Biochemist: The target is an S1 motif domain-containing protein from Streptosporangiaceae, possibly just one domain of it, and the binder is a 63-residue minibinder.

Target: MVSINEGGDCGAERVFLDSLEVGQVIKGSVSLMTDFGAYVDLGPMEGLIRSLNLSWSRINHPSEVVCVGQEVTVTILHIDLADAQILLSRKSLLHDPFQDFARTQLGNLVEGRVTKVTPIGLFVEVGEGVEGLLPESELTKDGVGSSRGVLKAGDHISVEVATINYGERRVALRFP

Starting binder: SDLEEVFYILRKKFMFSDKELKIFELIIEVLGLDVEELKKNPVEATKIFDEYIDDYYDEIENQ

Co-folded model of the target and the binder:
Amino acid sequence: MVSINEGGDCGAERVFLDSLEVGQVIKGSVSLMTDFGAYVDLGPMEGLIRSLNLSWSRINHPSEVVCVGQEVTVTILHIDLADAQILLSRKSLLHDPFQDFARTQLGNLVEGRVTKVTPIGLFVEVGEGVEGLLPESELTKDGVGSSRGVLKAGDHISVEVATINYGERRVALRFP
Amino acid sequence: SDLEEVFYILRKKFMFSDKELKIFELIIEVLGLDVEELKKNPVEATKIFDEYIDDYYDEIENQ
Repeated sequence: MVSINEGGDCGAERVFLDSLEVGQVIKGSVSLMTDFGAYVDLGPMEGLIRSLNLSWSRINHPSEVVCVGQEVTVTILHIDLADAQILLSRKSLLHDPFQDFARTQLGNLVEGRVTKVTPIGLFVEVGEGVEGLLPESELTKDGVGSSRGVLKAGDHISVEVATINYGERRVALRFP
Repeated sequence: SDLEEVFYILRKKFMFSDKELKIFELIIEVLGLDVEELKKNPVEATKIFDEYIDDYYDEIENQ
């Protein structure tokens, strides 16, 4: 094994890197927050949790869910040996609210809030940390959108849970 | 190209994988995003990626 570390204690960093495996659970402390994620001090090295990997809920900034100095438990997503970079996930160890929703809501009428309007349809928050898609085909059906006006982000609607895709963590919605 | 420059920044500064970059290329194409604007604001590019990566992306392509 050829060491690529520099300086007197670079061997400890290399030993640490070589000891890691993808999927491994490790503890560290948040050392720095940025607009795109949080760096975590793992002891010999830091790793990065990008915002996507901080929480199952949507966040606009890492400070919504962590703070500098906070101890966090994370999983290793990726190790780049050449650049000595470690990508981490916090959300992989959190309870996934989708599982609770999926067990109880298939076929039910639920209240949701439109979060995005896109060419493929409306994304609708139907539970804390649970998002579904009301496809564009539902919006043109029988003139529903025309009779109620144009739906936009922030609107509250009542929709039926049509299908649940556990692998994609996605809920397909329809009008009742 | 501007797309290659955006992807270089995303790979090196934000630790995007090759798979994530392929997905982002599709997101850019589907949404018609302005690559020059993404180059000017790569943090915003990461936020757009985060917003759409968890959607039914493959189902969107098939619908």

What is the site like?

Structural biologist: It spans mostly strands and loops, where the target mixes hydrophobic Phe36, Leu48, Leu52 and Phe123 with basic Arg50, Arg58, Lys116 and Arg170. The binder meets it with the region joining helices 1 and 2, and with its acidic helix 4. All structures and outcomes here are computed rather than measured, so real binding may differ.

Biochemist: Is E51K a neutral mutation as far as binding goes?

Structural biologist: No, it's predicted to be detrimental. Glu51, in helix 4, forms a salt bridge with target Lys116 and backbone hydrogen bonds with Arg58 and Lys116. Lysine only grazes Lys116, probably repelled by this basic patch. The starting binder remains the working design.

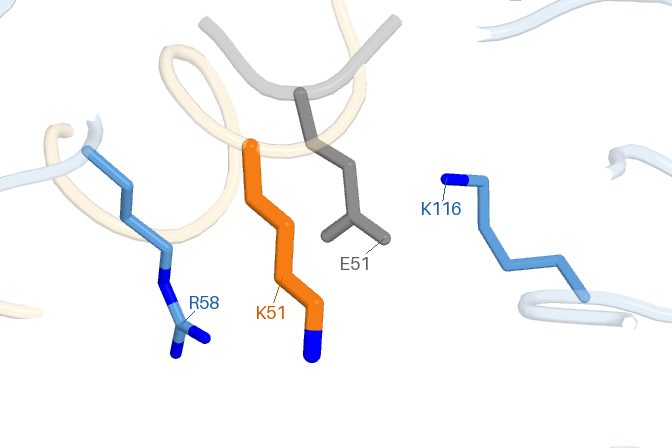
E51K beside target Arg58 and Lys116, with the old side chain gray, the new one orange and target residues blue. These views use one predicted model apiece and draw its polar contacts as dashes; the discussion ignores those that don't recur across predictions.

Biochemist: What's the effect of M15F, D54Y and E59I?

Structural biologist: Neutral, as modelled, so they aren't kept. In the binder's loop, Phe15 retains methionine's contacts with target Leu48 and Gln85, trades Leu87 for Ile86 and adds a backbone hydrogen bond with Arg50. Position 54 switches its hydrogen bonding from target Arg170 to Lys91, while 59 stays unengaged. Gains and losses may cancel.

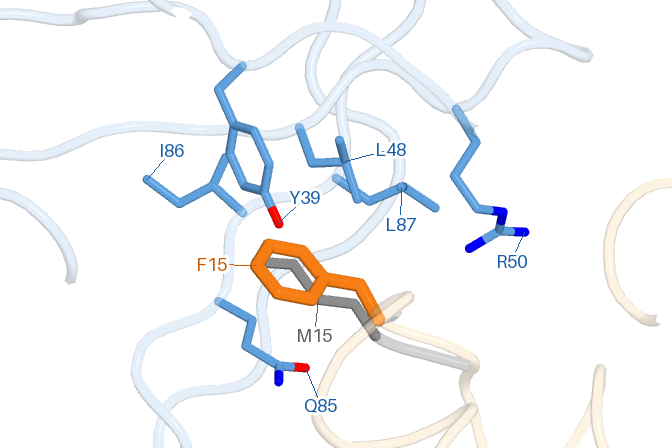
M15F among target Leu48, Arg50, Gln85, Ile86 and Leu87.

Biochemist: How would E61K change engagement with the target?

Structural biologist: It greatly strengthens predicted engagement, and this variant becomes the working design. The contacts don't explain why: neither residue at this helix 4 position steadily touches the target, and binder Asp54 loses its backbone hydrogen bond with target Arg170. Easing the helix's crowded negative charge is one possibility.

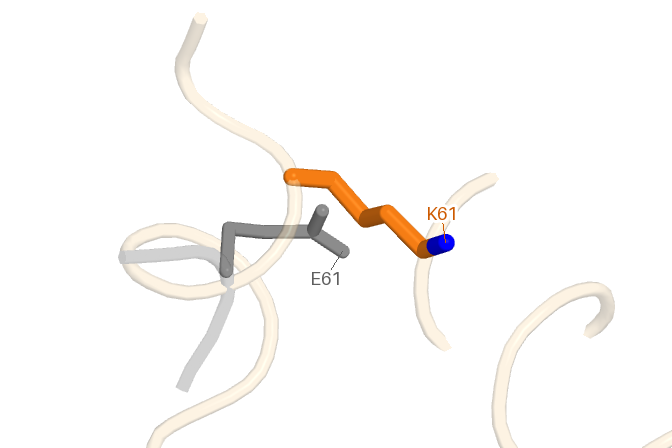
E61K, with no target residue near enough to draw.

Biochemist: Is combining F49M, Y52F and Y56E neutral?

Structural biologist: No, it's expected to be highly detrimental. In helix 4, Phe49 brushes target Arg50 and Leu52, Tyr52 rests against target Lys116, and Tyr56 against target Phe123. The variant can't be placed reliably. Lost aromatic packing may matter, but no single mutation can be blamed.

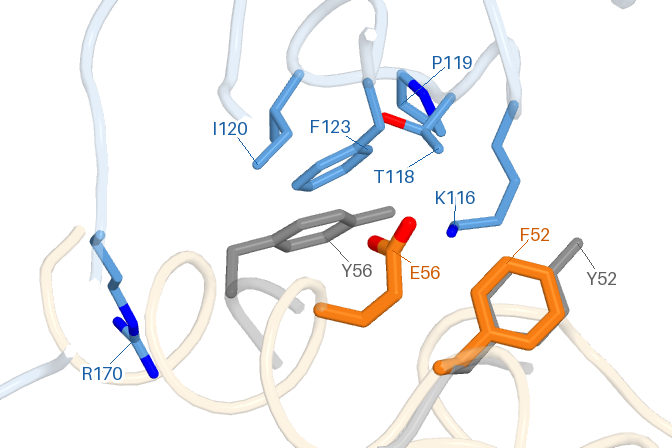
Y56E and Y52F overlaid on the earlier pose, near target Lys116 and Phe123.

Biochemist: What's the effect of E20Q, Y56M and E59R?

Structural biologist: Strongly negative, in the prediction. The binder's Glu20 pairs with target Arg50 and its Glu59 with target Arg170. Both acids disappear, along with the ring lying on target Phe123. That plausibly removes useful attraction, though the new arrangement is too uncertain to read.

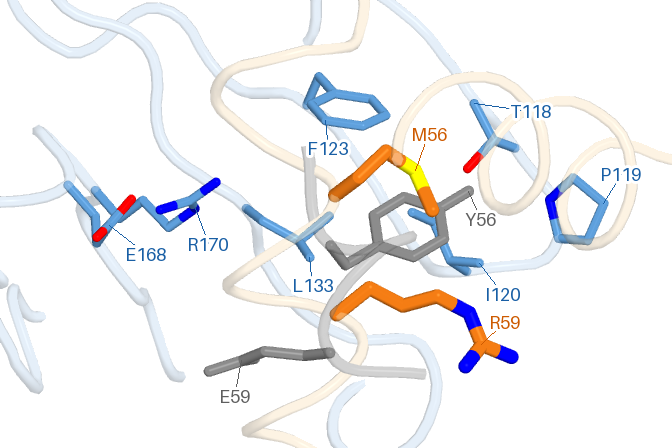
Y56M and E59R near target Phe123 and Arg170.

Biochemist: How would F49Y, E51F and E59F change engagement?

Structural biologist: They strengthen it in the model, and all three join E61K in the working design. Phe51 keeps the contacts with target Lys116 and also lies against Arg58. Position 59 exchanges its salt bridge for packing against target Ile120 and Phe123, while Tyr49 remains marginal. Binder Asp54 and Asp55 now engage target Arg170. The rings probably help by covering nonpolar surface, including the stems of basic side chains, but their shares can't be separated.

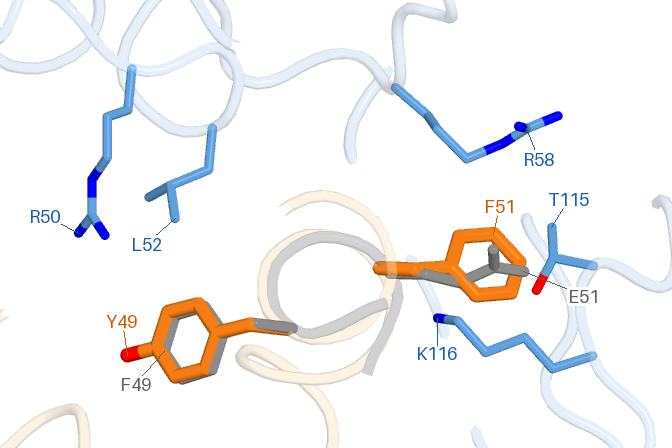
E51F and F49Y with target Arg50, Leu52, Arg58 and Lys116.

Biochemist: Are F24M, F51E and D55E neutral together?

Structural biologist: No, predicted binding suffers badly. Position 24, in helix 2, has no lasting target contact, and Glu51 forms a salt bridge with target Lys116. But lengthening binder Asp55 to glutamate breaks its bridges to target Lys116 and Arg170, which may be the main cost.

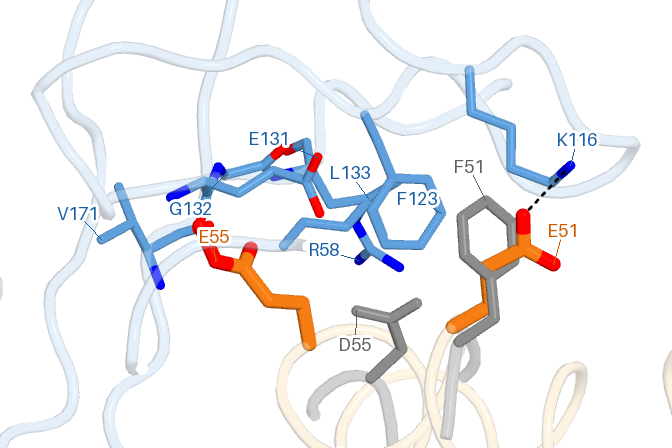
D55E and F51E near target Arg58, Lys116, Phe123 and Glu131.

Biochemist: And the effect of D55E alone?

Structural biologist: Sharply negative, as computed. Asp55, in helix 4, sits against target Phe123 and bridges Lys116 and Arg170, despite the nearby acid Glu131. Glu55 holds no steady contact, and the binder shifts. Since the charge is unchanged, the likely problem is that an extra methylene misplaces the carboxylate.

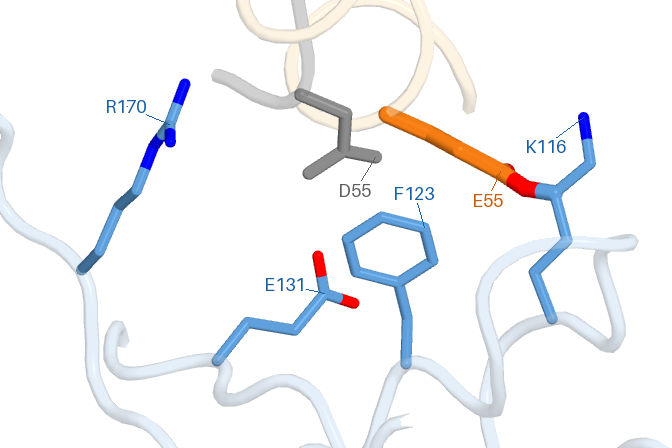
D55E among target Lys116, Phe123, Glu131 and Arg170.

Biochemist: How would engagement change if D55E came with D58E and F59I?

Structural biologist: It's expected to weaken greatly. Glu55 pairs with target Arg58 instead of Lys116 and Arg170. Binder Glu58 keeps the bridge to target Arg170, and Ile59 still touches target Ile120, but both positions let go of target Phe123. The substitute salt bridge apparently can't compensate.

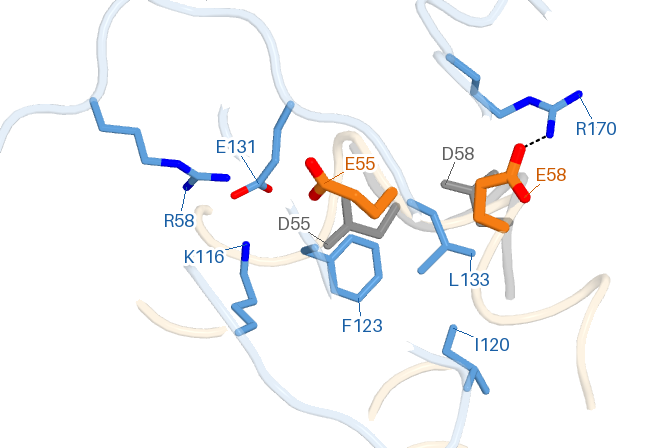
D55E and D58E near target Arg58, Phe123, Leu133 and Arg170.

Biochemist: Is L26V a neutral change?

Structural biologist: Yes, it's predicted to be neutral, and it isn't carried forward. Neither side chain at this helix 2 position steadily meets the target. Binder Tyr57 loses its hydrogen bond to target Asn165, suggesting that bond alone is dispensable.

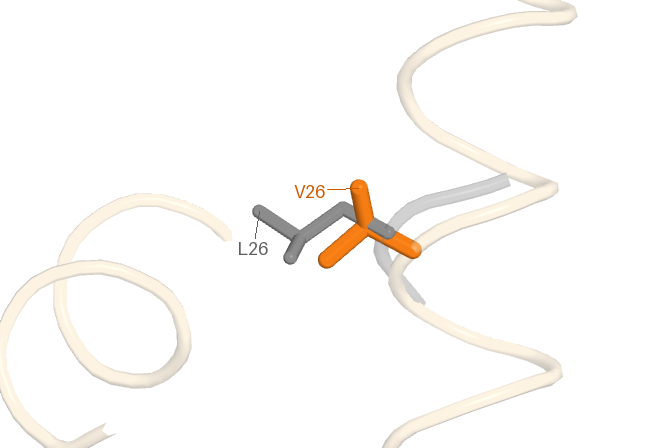
L26V, with no target residue within drawing range.

Biochemist: What do F51K, I53K and D55E do to binding?

Structural biologist: Their modelled effect is severely negative, with no dependable placement. Besides disturbing Asp55, they put lysines where the binder's Phe51 meets target Arg58 and Lys116 and its Ile53 meets target Leu52. Charge repulsion and lost hydrophobic contact could both contribute.

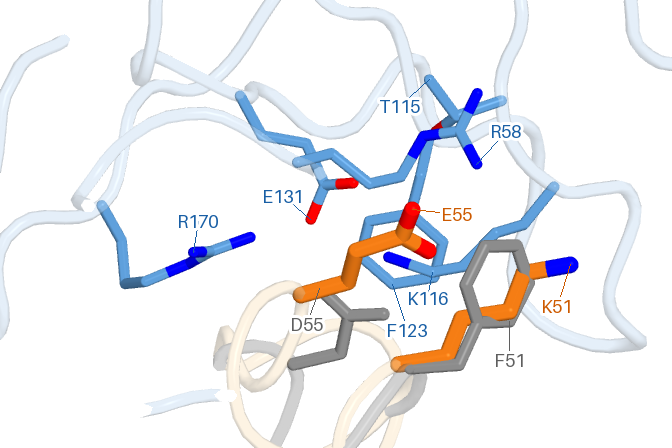
D55E and F51K overlaid on the earlier pose, near target Arg58, Lys116 and Arg170.

Biochemist: How would F16A, I53A and D58Y alter engagement?

Structural biologist: They leave predicted engagement about unchanged, so the working design stands. Ala16, in the loop, loses most of phenylalanine's contact with target Arg50, while Ala53 still reaches target Leu52. Tyr58 gives up the salt bridge to target Arg170 but packs against it and hydrogen bonds to the backbone of Glu131 and Val171, perhaps offsetting the losses.

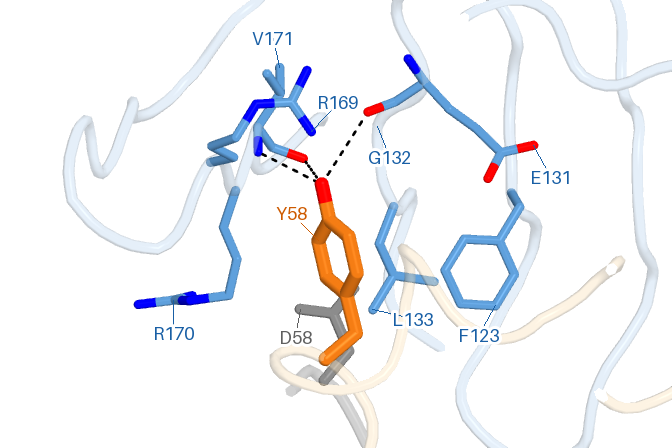
D58Y beside target Phe123, Glu131, Leu133, Arg170 and Val171.

Biochemist: Is the variant with F14W, F16S and K47R neutral?

Structural biologist: No, it's very detrimental in the prediction. Binder Phe14, Phe16 and Lys47 lie against target Phe36, Arg50 and Asp35, respectively. Enlarging one ring and removing another may spoil that fit, but there is no trustworthy complex to show how.

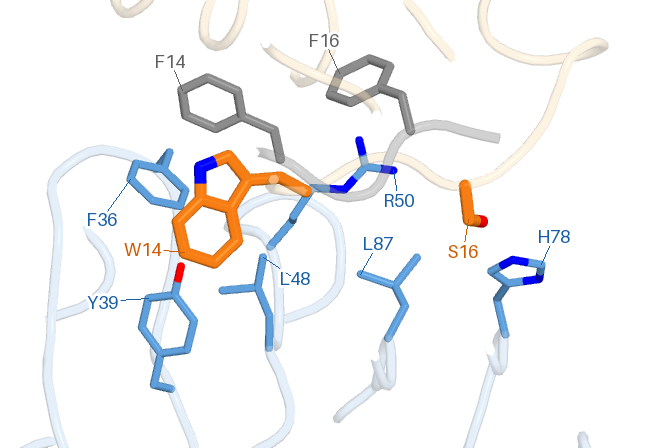
F14W and F16S overlaid on the earlier pose, near target Phe36 and Arg50.

Biochemist: Briefly, what's the effect of K12M, F16K and F59Y?

Structural biologist: Strongly negative, as modelled, and the binder's position is unclear. Methionine can't preserve the salt bridge from Lys12, in helix 1, to target Asp83. Lys16 would bring positive charge toward target Arg50, and Tyr59 a hydroxyl toward target Ile120 and Phe123. Any of these could hurt.

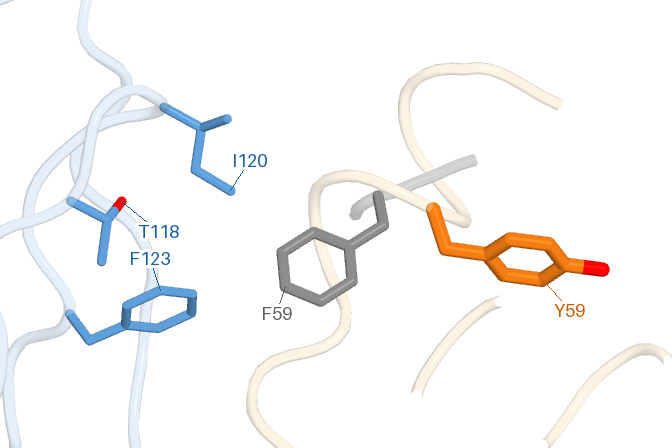
F59Y near target Thr118, Ile120 and Phe123.

Biochemist: How would F14W, F51W and Y52E affect engagement?

Structural biologist: They're predicted to weaken it severely. Tryptophans add bulk where phenylalanines meet the target's Phe36 and its Arg58 and Lys116 patch, and Glu52 removes another ring from target Lys116. Poorer fit is only a guess, since no convincing arrangement emerges.

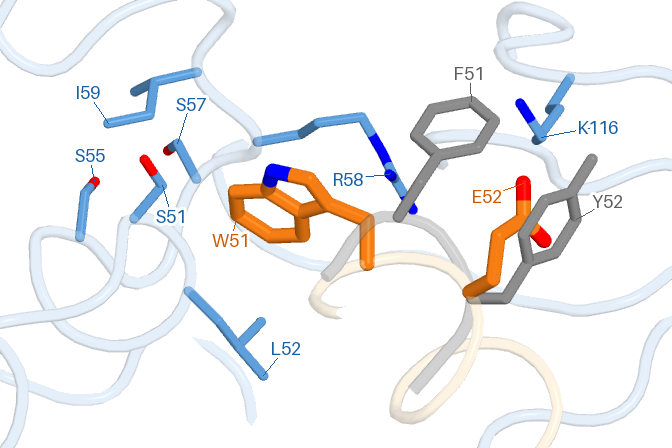
F51W and Y52E near target Leu52, Arg58 and Lys116.

Biochemist: Is I53F by itself neutral?

Structural biologist: No, computed binding is far worse. Phe53 still touches target Leu52, but along helix 4, Asp55 loses its packing against target Lys116 and its bridge to Arg170. As alanine is tolerated here in combination, excess bulk may be nudging the helix out of place.

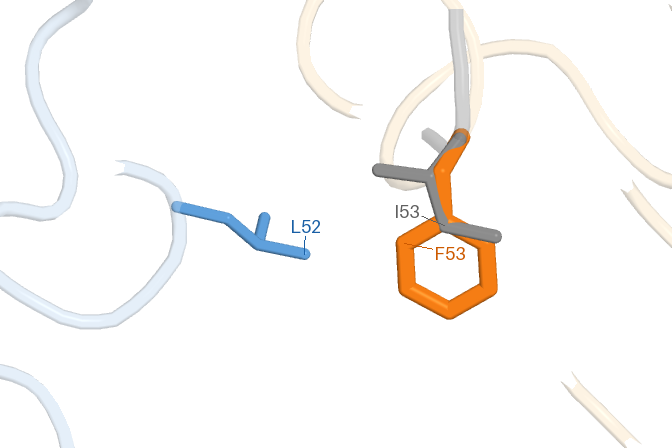
I53F beside target Leu52.

Biochemist: What's the effect of M15H, D58Y and F59L?

Structural biologist: Very negative, by prediction. His15 loses target Leu87, Leu59 loses target Phe123, and binder Asp55 no longer bridges to target Arg170. Tyr58 makes much the same contacts as in its earlier, neutral variant, which casts suspicion on the other mutations without isolating either.

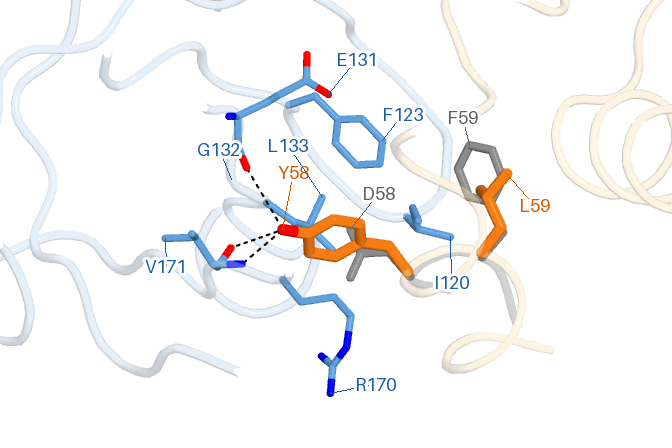
D58Y and F59L near target Ile120, Phe123, Leu133 and Arg170.

Biochemist: How would K13R change engagement?

Structural biologist: It's expected to leave it about the same, and isn't kept. Either residue at this helix 1 position merely skims target Tyr39, so a swap preserving charge probably has little to disturb.

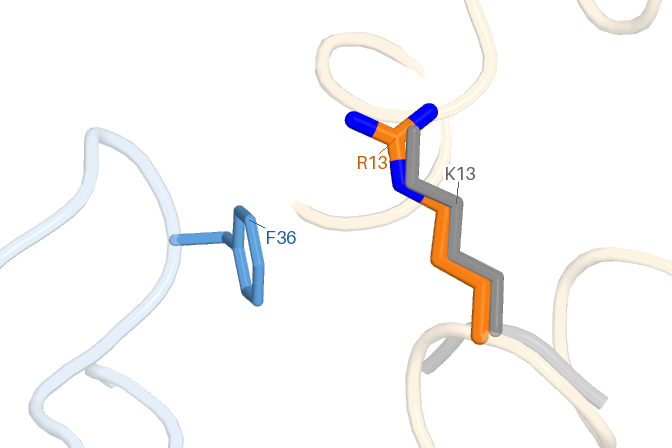
K13R with target Phe36.

Biochemist: Are V35P, D55E and Y57E neutral for binding?

Structural biologist: No, they're highly detrimental in the model. Glu55 again pairs with target Arg58 instead of Lys116 and Arg170. Glu57 loses tyrosine's contacts with target Asn165 and Glu168 and scarcely reaches Arg170. Position 35 stays off the interface, though proline could distort helix 3.

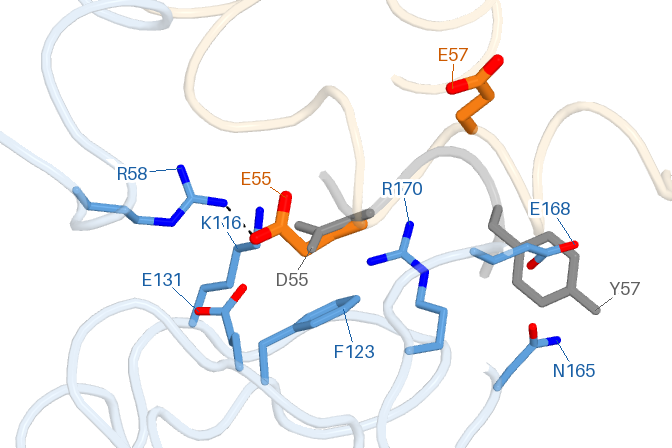
D55E and Y57E near target Arg58, Lys116, Asn165, Glu168 and Arg170.

Biochemist: Which design comes out best overall?

Structural biologist: The one carrying F49Y, E51F, E59F and E61K. It's predicted to bind far better than the starting binder, with a confidently modelled interface.

Final binder: SDLEEVFYILRKKFMFSDKELKIFELIIEVLGLDVEELKKNPVEATKIYDFYIDDYYDFIKNQ

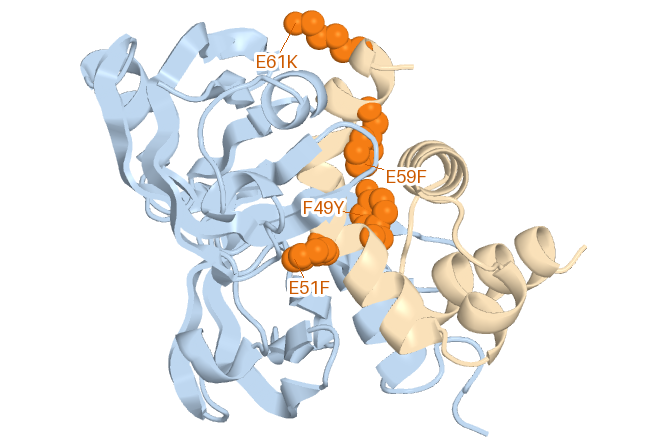
The final complex, with the target pale blue, the binder pale orange and the side chains changed from the start as orange spheres.

Biochemist: So what does this target want from a binder?

Structural biologist: The predictions favor a helix 4 that combines precisely placed acid with aromatic packing. That means aspartate at 55, between target Lys116 and Arg170, and a modest nonpolar side chain at 53 against target Leu52. Phenylalanines at 51, facing target Arg58 and Lys116, and at 59, facing target Ile120 and Phe123, are favored as a set with Tyr49. Lys61 is favored despite making no steady contact, and 58 seems to accept aspartate or tyrosine.

Elsewhere, the best design keeps Lys12 and Glu20 opposite target Asp83 and Arg50, with Phe14, Met15, Tyr52 and Tyr57 supplying packing, though the evidence for these comes from combined mutations. The clearest things to avoid, on these predictions, are glutamate at 55, phenylalanine at 53 and lysine at 51.